# Designing a nanobody against a Flavobacteriaceae response regulator

The target is a response regulator receiver domain-containing protein from Flavobacteriaceae, and the sequence used may be just one domain of it.

Target sequence: MSDKRKIKILFIDDDKATNFLNKHLAKGYGDIESIYLKHSGFEAMEFLENCCNNCENIPNLIFLDINMPAMNGWEFLEEFYNLDEKVVNQIKVIILSSSDDPGDIKRFESNDRLLDFIRKPLNAQTLGSVIQKI

Starting nanobody: EVQLVESGGGLVQPGRSLTLSCAASGFPISRVPMGWYRQAPGKQRELVAAIYIGFTLYADSVKGRFTISRDNAKNSIYLQMNSLRPEDTALYYCAAFGSSSDEFGYWGQGTQVTVSS

Predicted complex (target, then binder):
């Protein structure tokens, strides 16, 4: 029994090079329908608000960098959870971090709405594992 | 000014190996994603391999046969191509990520690889 999934991924990272490489990594998967790149928490929130208002292009999966200027990943999550609950519940969020900050790990562990916490850089094995969980 | 100069292309028999080189000037290659693209006649340009800070990426068609590497001291990247097939025939381009866009923004002129008996 074959199940063709339509996966829409949003990558949120202020490092344009990282976003570019993550996009190319994700293009290797036939299950992925759309890949969106945003370079700040504010840019990502604007995108998601538009998705909510138009009921279109709502991502299934977000990869969220913690360490971003102006609005870090934790601050982004506070605003994200204020969006329409019906939309938020459809979206799985994965934290990407460049470090093993114990505070960030504890915040992840205390949030049962987050799917996973992954060390940067993202690789094919890790991405494949995440896609299987969706 | 940024320049990327490819070398090492040529005519080779199937099953043989070839190493491409790309010398970069005007920026340190250690700080940006670098990659190899190829374009066969009548086809679109495709990513072959990319390298960035502990990260490598390969097209499925070349996995296990091609290896990208970097030498920061020579400010160069390389593409080792083993077990070459006629389908690998293409113009191979070196590319570097442009800081003002989400795409590769700097390109070399290309080096031709032809695999035929």
């Amino acid at each position: 029994m074959s199940d063709k999934r339509k996966i829409k991924i949003l990558f949120i990272d202020d490092d344009k090079a990282t976003n570019f490489l993550n996009k190319h990594l994700a293009k290797g998967y036939g299950d992925i329908e759309s890949i969106y790149l945003k370079h700040s928490g504010f840019e990502a929130m604007e995108f998601l608000e538009n998705c909510c208002n138009n009921c279109e292009n709502i991502p299934n999966l977000i990869f969220l960098d913690i360490n971003m200027p102006a609005m870090n990943g934790w601050e982004f999550l506070e605003e994200f959870y204020n969006l329409d609950e019906k939309v938020v519940n459809q979206i799985k969020v994965i934290i990407l971090s460049s470090s093993d900050d114990p505070g960030d790990i504890k915040r992840f562990e205390s949030n049962d709405r987050l799917l996973d916490f992954i060390r940067k850089p993202l690789n094919a094995q890790t991405l494949g594992s995440v896609i299987q969980k969706i | 000014e940024v320049q990327l100069v490819e070398s090492g292309g040529g005519l080779v028999q199937p099953g043989r190996s070839l190493t491409l080189s790309c010398a970069a000037s005007g920026f340190p290659i250690s700080r940006v994603p670098m990659g190899w693209y190829r374009q066969a006649p009548g086809k679109q340009r495709e990513l072959v391999a990319a390298i960035y800070i502990g990260f490598t990426l390969y097209a499925d068609s070349v996995k296990g046969r091609f290896t990208i590497s970097r030498d920061n001291a020579k400010n160069s990247i390389y593409l080792q191509m083993n077990s070459l097939r006629p389908e690998d025939t293409a113009l191979y381009y070196c590319a570097a990520f442009g800081s003002s866009s989400d795409e590769f923004g700097y390109w070399g002129q290309g080096t031709q690889v032809t695999v035929s008996s």

The site on the target comprises helical residues K16, A17, T18, F20, L21, N22, H24, L25 and A124, and loop residues D15, H39, P121 and L122. Numbering runs sequentially along each chain, without an antibody scheme. Every structure and binding effect described here is computed, not measured. Each variant is built on the baseline, meaning the best design so far, and compared with it.

## Y52→T/G54→W

Problem: The starting nanobody has no reliable pose, so its CDR2 residues Y52 and G54 have no assignable contacts. What's the predicted binding outcome of Y52→T/G54→W?

Solution: No meaningful shift. Removing one aromatic side chain and adding another nearby leaves the pose unresolved, and the starting design remains the baseline.

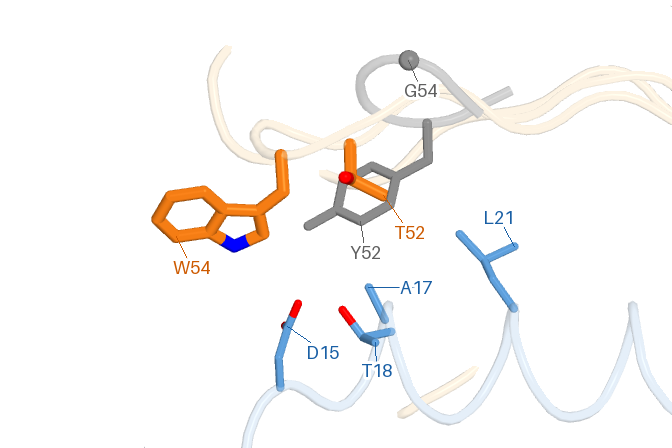
Y52→T/G54→W is shown with old side chains in gray, new ones in orange, and target D15, A17, T18 and L21 in blue. Here and below, any dashes link polar atoms that lie close in one sampled model; the text follows the consensus of the predictions, so the two can differ.

## G54→D

Problem: Binder G54 has no side chain and no known partner. What is the predicted binding consequence of G54→D?

Solution: Improvement. A pose emerges in which D54 just grazes target P121. So light a contact hardly explains the gain, though replacing a flexible glycine may steady CDR2. The mutation is kept.

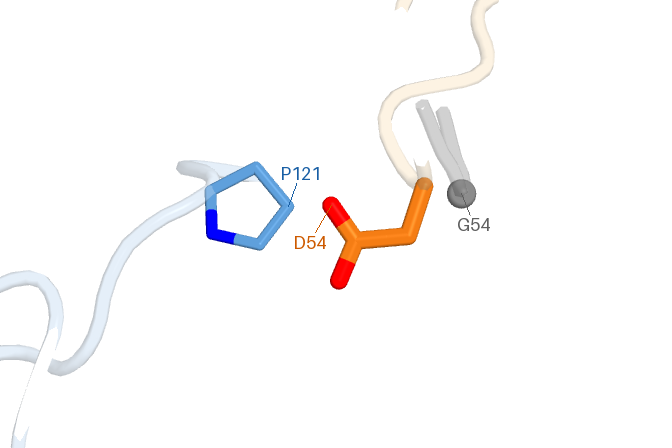
G54→D is shown beside target P121.

## P28→T/L57→Y

Problem: In CDR1, P28 makes no lasting target contact, while L57 in CDR2 rests on target L25. Is P28→T/L57→Y predicted to make this nanobody a weaker binder?

Solution: No, a stronger one. Y57 lies against target H24 as well as L25, while T28 stays unengaged. Elsewhere, binder F55 meets target N22 and binder D102 meets target K16, though binder P33 loses target L21. The broader reach of tyrosine is a plausible cause, but the two mutations are not separated here. Both carry forward.

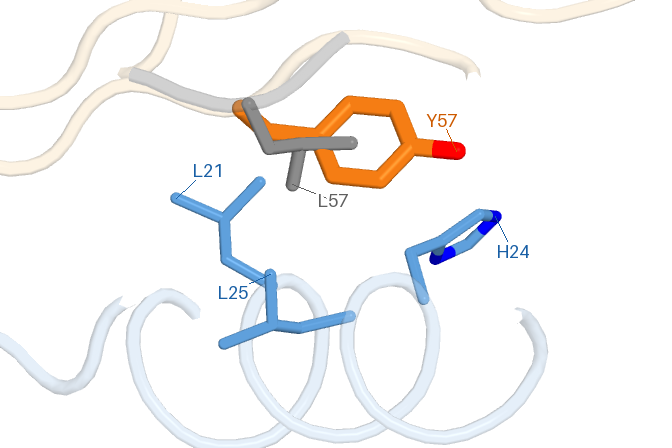
L57→Y is shown with target L21, H24 and L25.

## D54→P/E103→R

Problem: Binder D54 now sits against target P121, and E103 in CDR3 brushes target F20. What happens to predicted binding in the D54→P/E103→R variant?

Solution: It likely goes down sharply. The nanobody can no longer be placed reliably. Proline may distort CDR2, or the charge reversal may be unwelcome near target K16. The baseline stands.

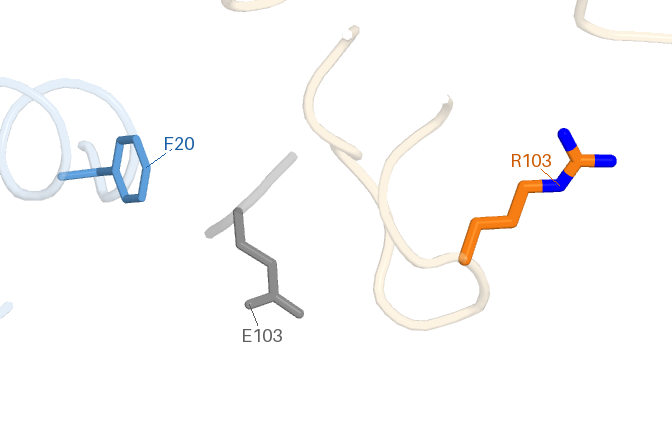
E103→R is overlaid on the baseline's pose beside target F20.

## F97→W/S101→Y

Problem: In CDR3, F97 presses against target A17 and F20, and S101 skims target K16 and A17. Might the F97→W/S101→Y variant be expected to bind more poorly?

Solution: Yes, much poorer binding is expected. No dependable pose remains. Both mutations add bulk against the same stretch of helix, so crowding is plausible, though either could be responsible. Neither is kept.

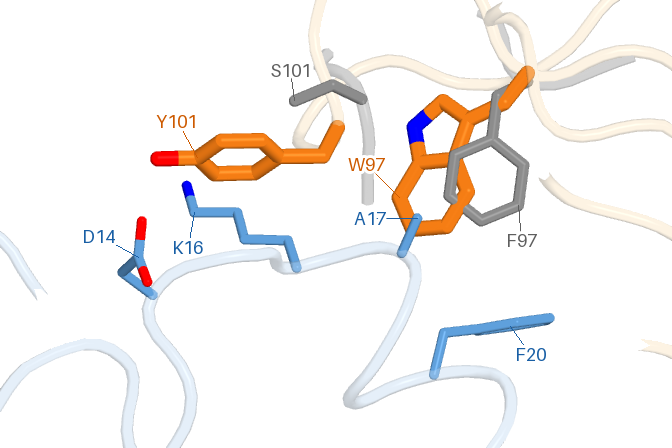
F97→W/S101→Y is overlaid on the baseline's pose with target D14, K16, A17 and F20.

## Y57→L/F97→M

Problem: Binder Y57 covers target H24 and L25, and binder F97 covers target A17 and F20. What's the modelled binding outcome of Y57→L/F97→M?

Solution: A reduction. M97 retains the partners of F97, but L57 touches target L21 instead of H24 and L25. Binder F55 also loses target N22, and binder D102 loses target K16. Those contacts first appear alongside Y57, suggesting that tyrosine helps seat the nanobody, although methionine may share the cost. The baseline is unchanged.

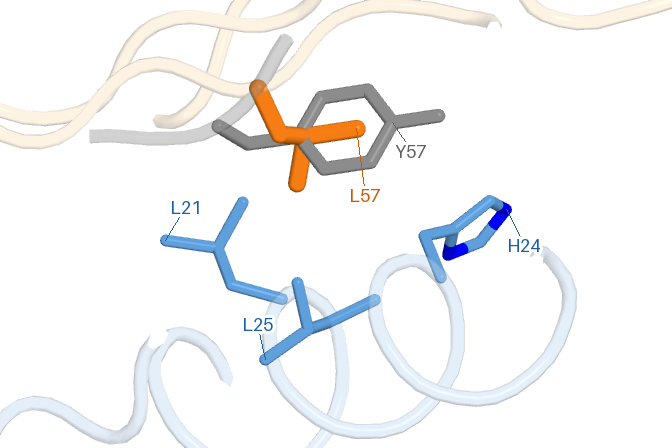
Y57→L is shown with target L21, H24 and L25.

## D102→E

Problem: D102 in CDR3 lies against target K16. What verdict describes the predicted binding consequence of D102→E?

Solution: None. The longer E102 keeps that contact and adds a salt bridge to K16. The ion pair may only repay the cost of shedding water and ordering a flexible side chain. The baseline retains D102.

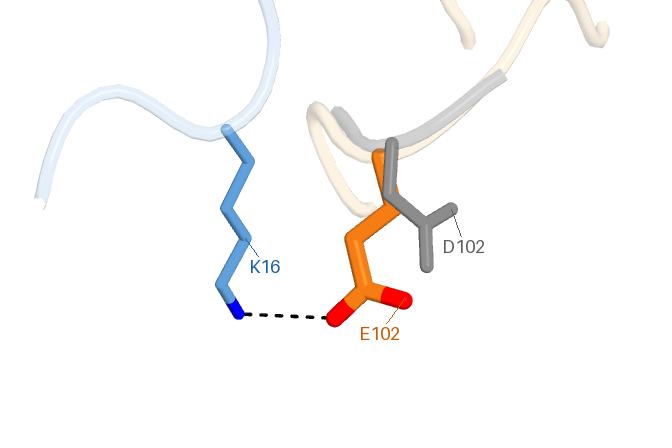
D102→E is shown beside target K16.

## P33→W

Problem: P33 in CDR1 rests on target A17. Is P33→W predicted to make the nanobody a weaker binder?

Solution: Yes, far weaker. The pose becomes uncertain. Tryptophan's rigid double ring is probably too large for the space against the target helix, and the mutation is dropped.

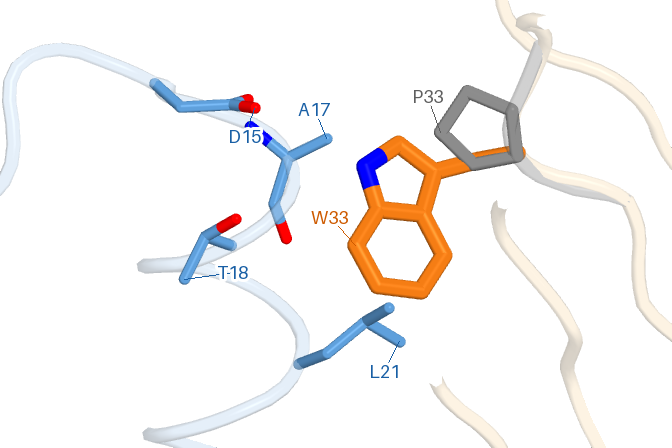
P33→W is overlaid on the baseline's pose with target D15, A17, T18 and L21.

## P33→N

Problem: Asparagine now replaces the same binder proline next to target A17. What happens to modelled binding in the P33→N variant?

Solution: It likely falls steeply. Again no trustworthy pose emerges. Asparagine is modest in size, so polarity is the likelier problem: its amide would face an alanine side chain that cannot form hydrogen bonds. The baseline stands.

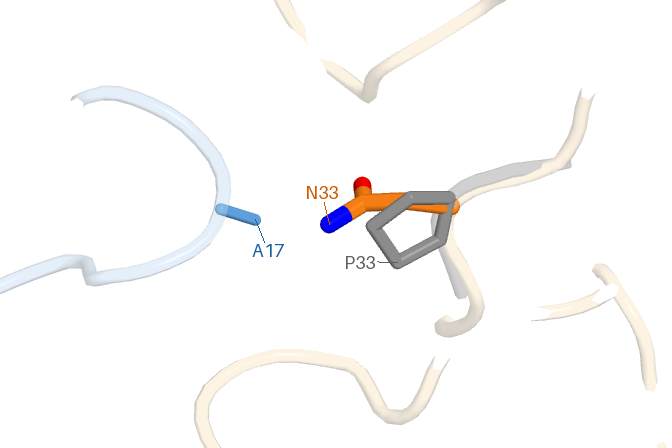
P33→N is overlaid on the baseline's pose beside target A17.

## F97→R

Problem: The ring of binder F97 contacts target A17 and F20. Might the F97→R variant be expected to bind more poorly?

Solution: Yes, far poorer binding is expected. This mutation alone is enough to unsettle the pose, probably because it puts a charge on a nonpolar patch that suits phenylalanine. F97 stays.

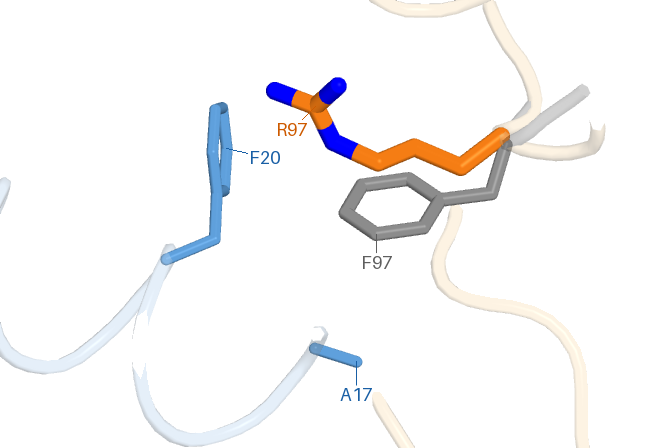
F97→R is overlaid on the baseline's pose with target A17 and F20.

## P33→L

Problem: Binder P33 still touches only target A17. What's the predicted binding outcome of P33→L?

Solution: An improvement. L33 reaches target F20 and L21 as well as A17. Binder F97 adds a contact with target K16, while binder F55 loses target N22. Leucine seems to fill a hydrophobic space that proline leaves partly empty, without the bulk of tryptophan or the polarity of asparagine. L33 joins the baseline.

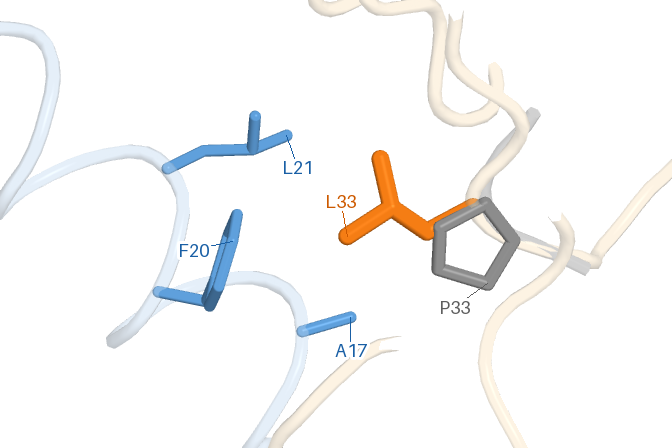
P33→L is shown with target A17, F20 and L21.

## Y52→F/D54→E

Problem: Binder Y52 hydrogen-bonds to target D15 and lies against D15, A17 and L21, while binder D54 rests on target P121. What is the computed binding consequence of Y52→F/D54→E?

Solution: Decline, and a large one. F52 keeps the same packing partners but lacks the hydroxyl for the hydrogen bond, and E54 only grazes P121. Leaving the D15 carboxylate without its donor may be costly, though the looser fit at binder position 54 could also matter. Neither mutation is kept.

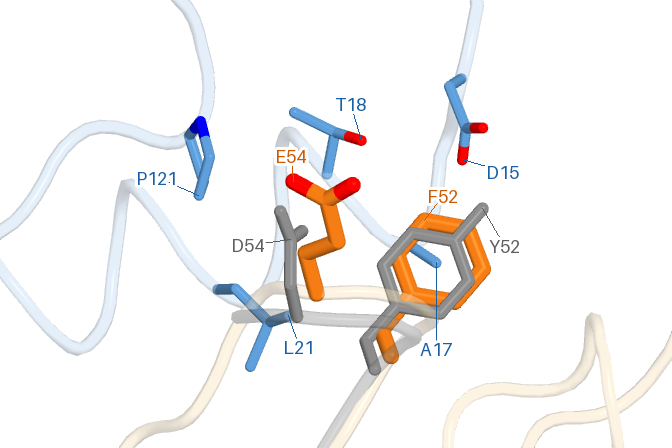
Y52→F/D54→E is shown with target D15, A17, T18, L21 and P121.

## G105→D

Problem: G105 in CDR3 has no consistent contact with the target. Is G105→D predicted to make the nanobody a weaker binder?

Solution: No, predicted binding is essentially unchanged. D105 finds no partner either, so its charge probably lies too far from the interface to matter. The baseline keeps glycine.

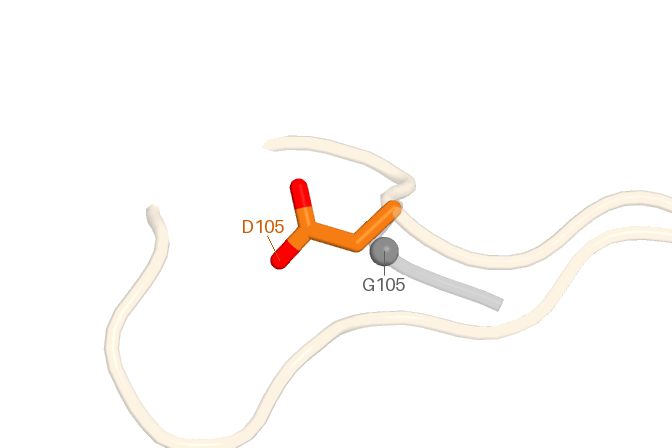
G105→D is shown with no target residue close enough to draw.

## I53→R/T56→I

Problem: Neither I53 nor T56 in CDR2 holds a contact with the target. What happens to predicted binding in the I53→R/T56→I variant?

Solution: It likely goes up. R53 lightly touches target D15, I56 remains unengaged, and binder F55 regains target N22. Arginine may be drawn toward the acidic D15, or either mutation may adjust the loop around F55. The contacts do not settle which, and both mutations carry forward.

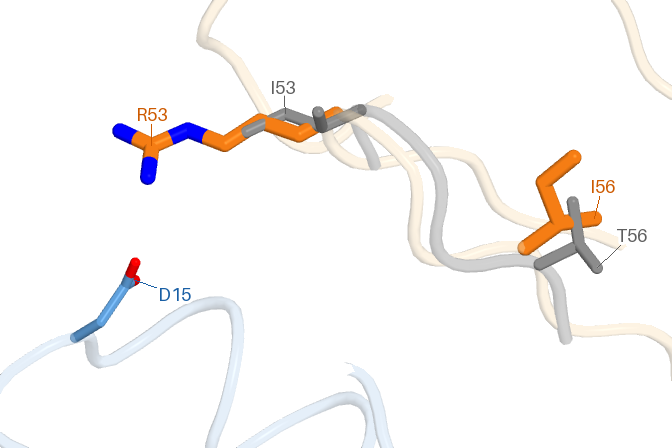
I53→R/T56→I is shown with target D15.

## L33→Y/F55→E

Problem: Binder L33 contacts target A17, F20 and L21, and F55 in CDR2 nestles against target L21, N22 and P121. Might the L33→Y/F55→E variant be expected to bind more poorly?

Solution: Yes, much poorer binding is expected. The variant has no well-defined pose. Tyrosine may overfill position 33, as tryptophan seems to, while glutamate brings charge to a largely nonpolar surface. Either could suffice, and the baseline stands.

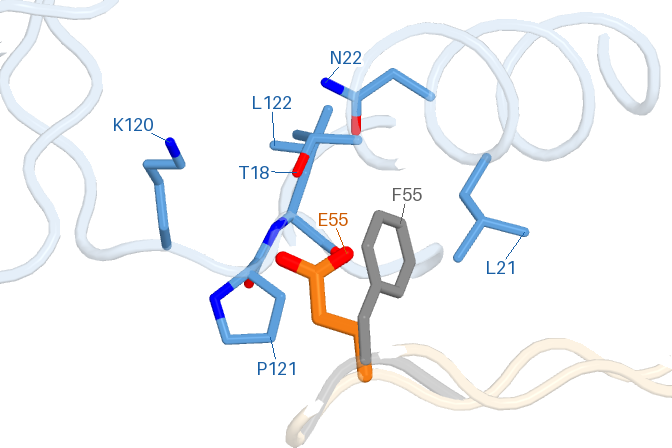
F55→E is overlaid on the baseline's pose with target T18, L21, N22, K120, P121 and L122.

## Y52→F/D102→Y

Problem: Binder Y52 now touches target D15 and A17, still hydrogen-bonding to D15, and binder D102 meets target K16. What word sums up the predicted binding consequence of Y52→F/D102→Y?

Solution: Decline, by a wide margin. No reliable placement is found. The variant removes both the hydroxyl facing D15 and the negative charge beside K16. Both variants containing Y52→F fare badly, which implicates the hydroxyl without isolating it. Neither mutation is adopted.

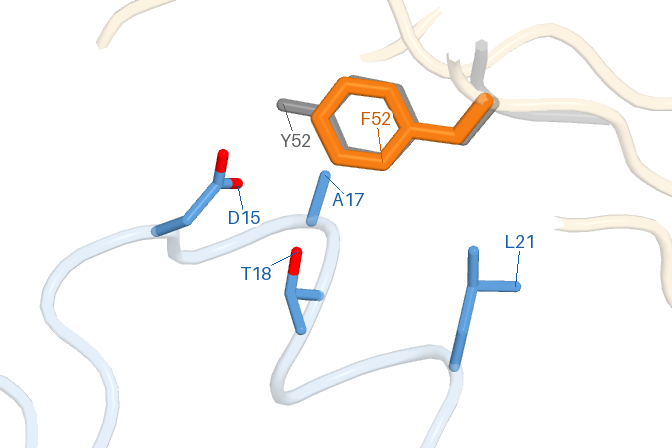
Y52→F is shown with target D15, A17, T18 and L21.

## Y52→I/F97→S

Problem: Binder Y52 bonds to target D15 and touches A17, while binder F97 spans target K16, A17 and F20. What's the modelled binding outcome of Y52→I/F97→S?

Solution: A large reduction. The pose is again unresolved. Isoleucine cannot supply the hydrogen bond and serine offers little nonpolar surface, so both probably erode the interface around target A17. The baseline is retained.

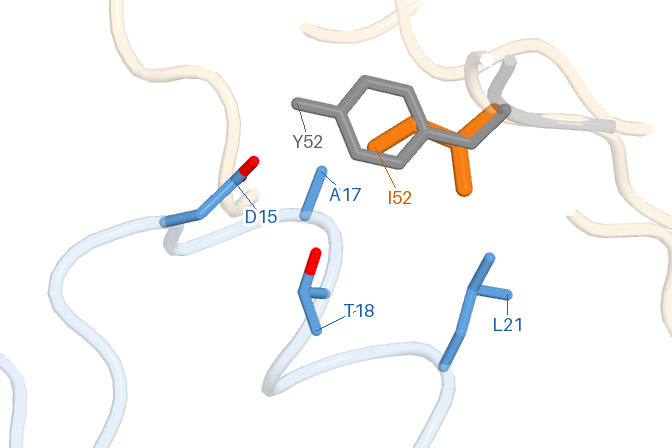
Y52→I is overlaid on the baseline's pose with target D15, A17, T18 and L21.

## L33→N

Problem: Binder L33 sits among target A17, F20 and L21. Is L33→N predicted to make the nanobody a weaker binder?

Solution: Yes, much weaker. No settled pose remains. Asparagine is similar in shape to leucine but polar, so this result, like P33→N, suggests that the position needs a nonpolar side chain. L33 stays.

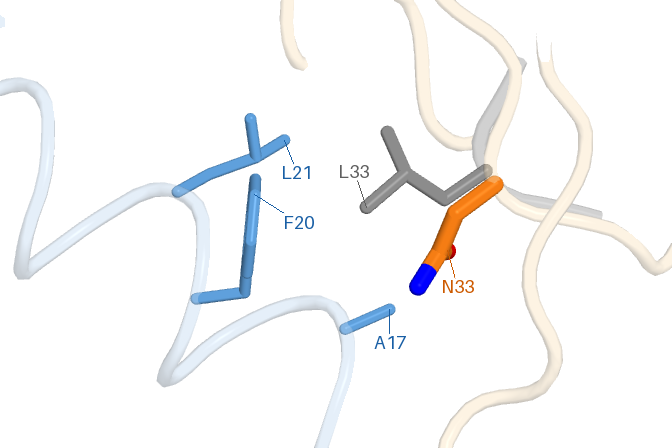
L33→N is overlaid on the baseline's pose with target A17, F20 and L21.

## The final design

The best design overall carries P28→T/P33→L/I53→R/G54→D/T56→I/L57→Y. It is predicted to bind far better than the starting nanobody, and its interface is modelled with confidence.

Final sequence: EVQLVESGGGLVQPGRSLTLSCAASGFTISRVLMGWYRQAPGKQRELVAAIYRDFIYYADSVKGRFTISRDNAKNSIYLQMNSLRPEDTALYYCAAFGSSSDEFGYWGQGTQVTVSS

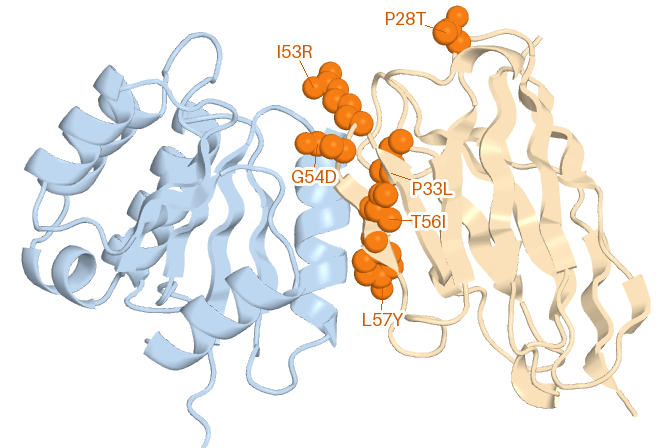
The whole final complex is shown with the target in pale blue, the binder in pale orange, and side chains that differ from the start as orange spheres.

## What this target wants from a binder

The predictions favor a hydrophobic center over target A17, F20 and L21. Binder position 33 does best with a medium-sized nonpolar side chain, leucine, and position 97 with phenylalanine. Binder F55 extends this surface to target L21, N22 and P121, while tyrosine at binder position 57 reaches target H24 and L25. Binder F104 on target F20 and framework L47 on target H24 also take part, though neither is varied.

Around that center, the predictions favor particular polar residues on the binder: a tyrosine at 52 that can hydrogen-bond to target D15, aspartate at 54 beside target P121, and either aspartate or glutamate at 102 beside target K16. Binder R53 and I56 are favored as a pair, despite little direct contact.

The clearest things to avoid, each predicted from a single mutation, are asparagine or tryptophan at binder position 33 and arginine at 97. Paired mutations also argue, less directly, against removing the hydroxyl at 52, placing a charge at 55, or adding bulk at 97 and 101.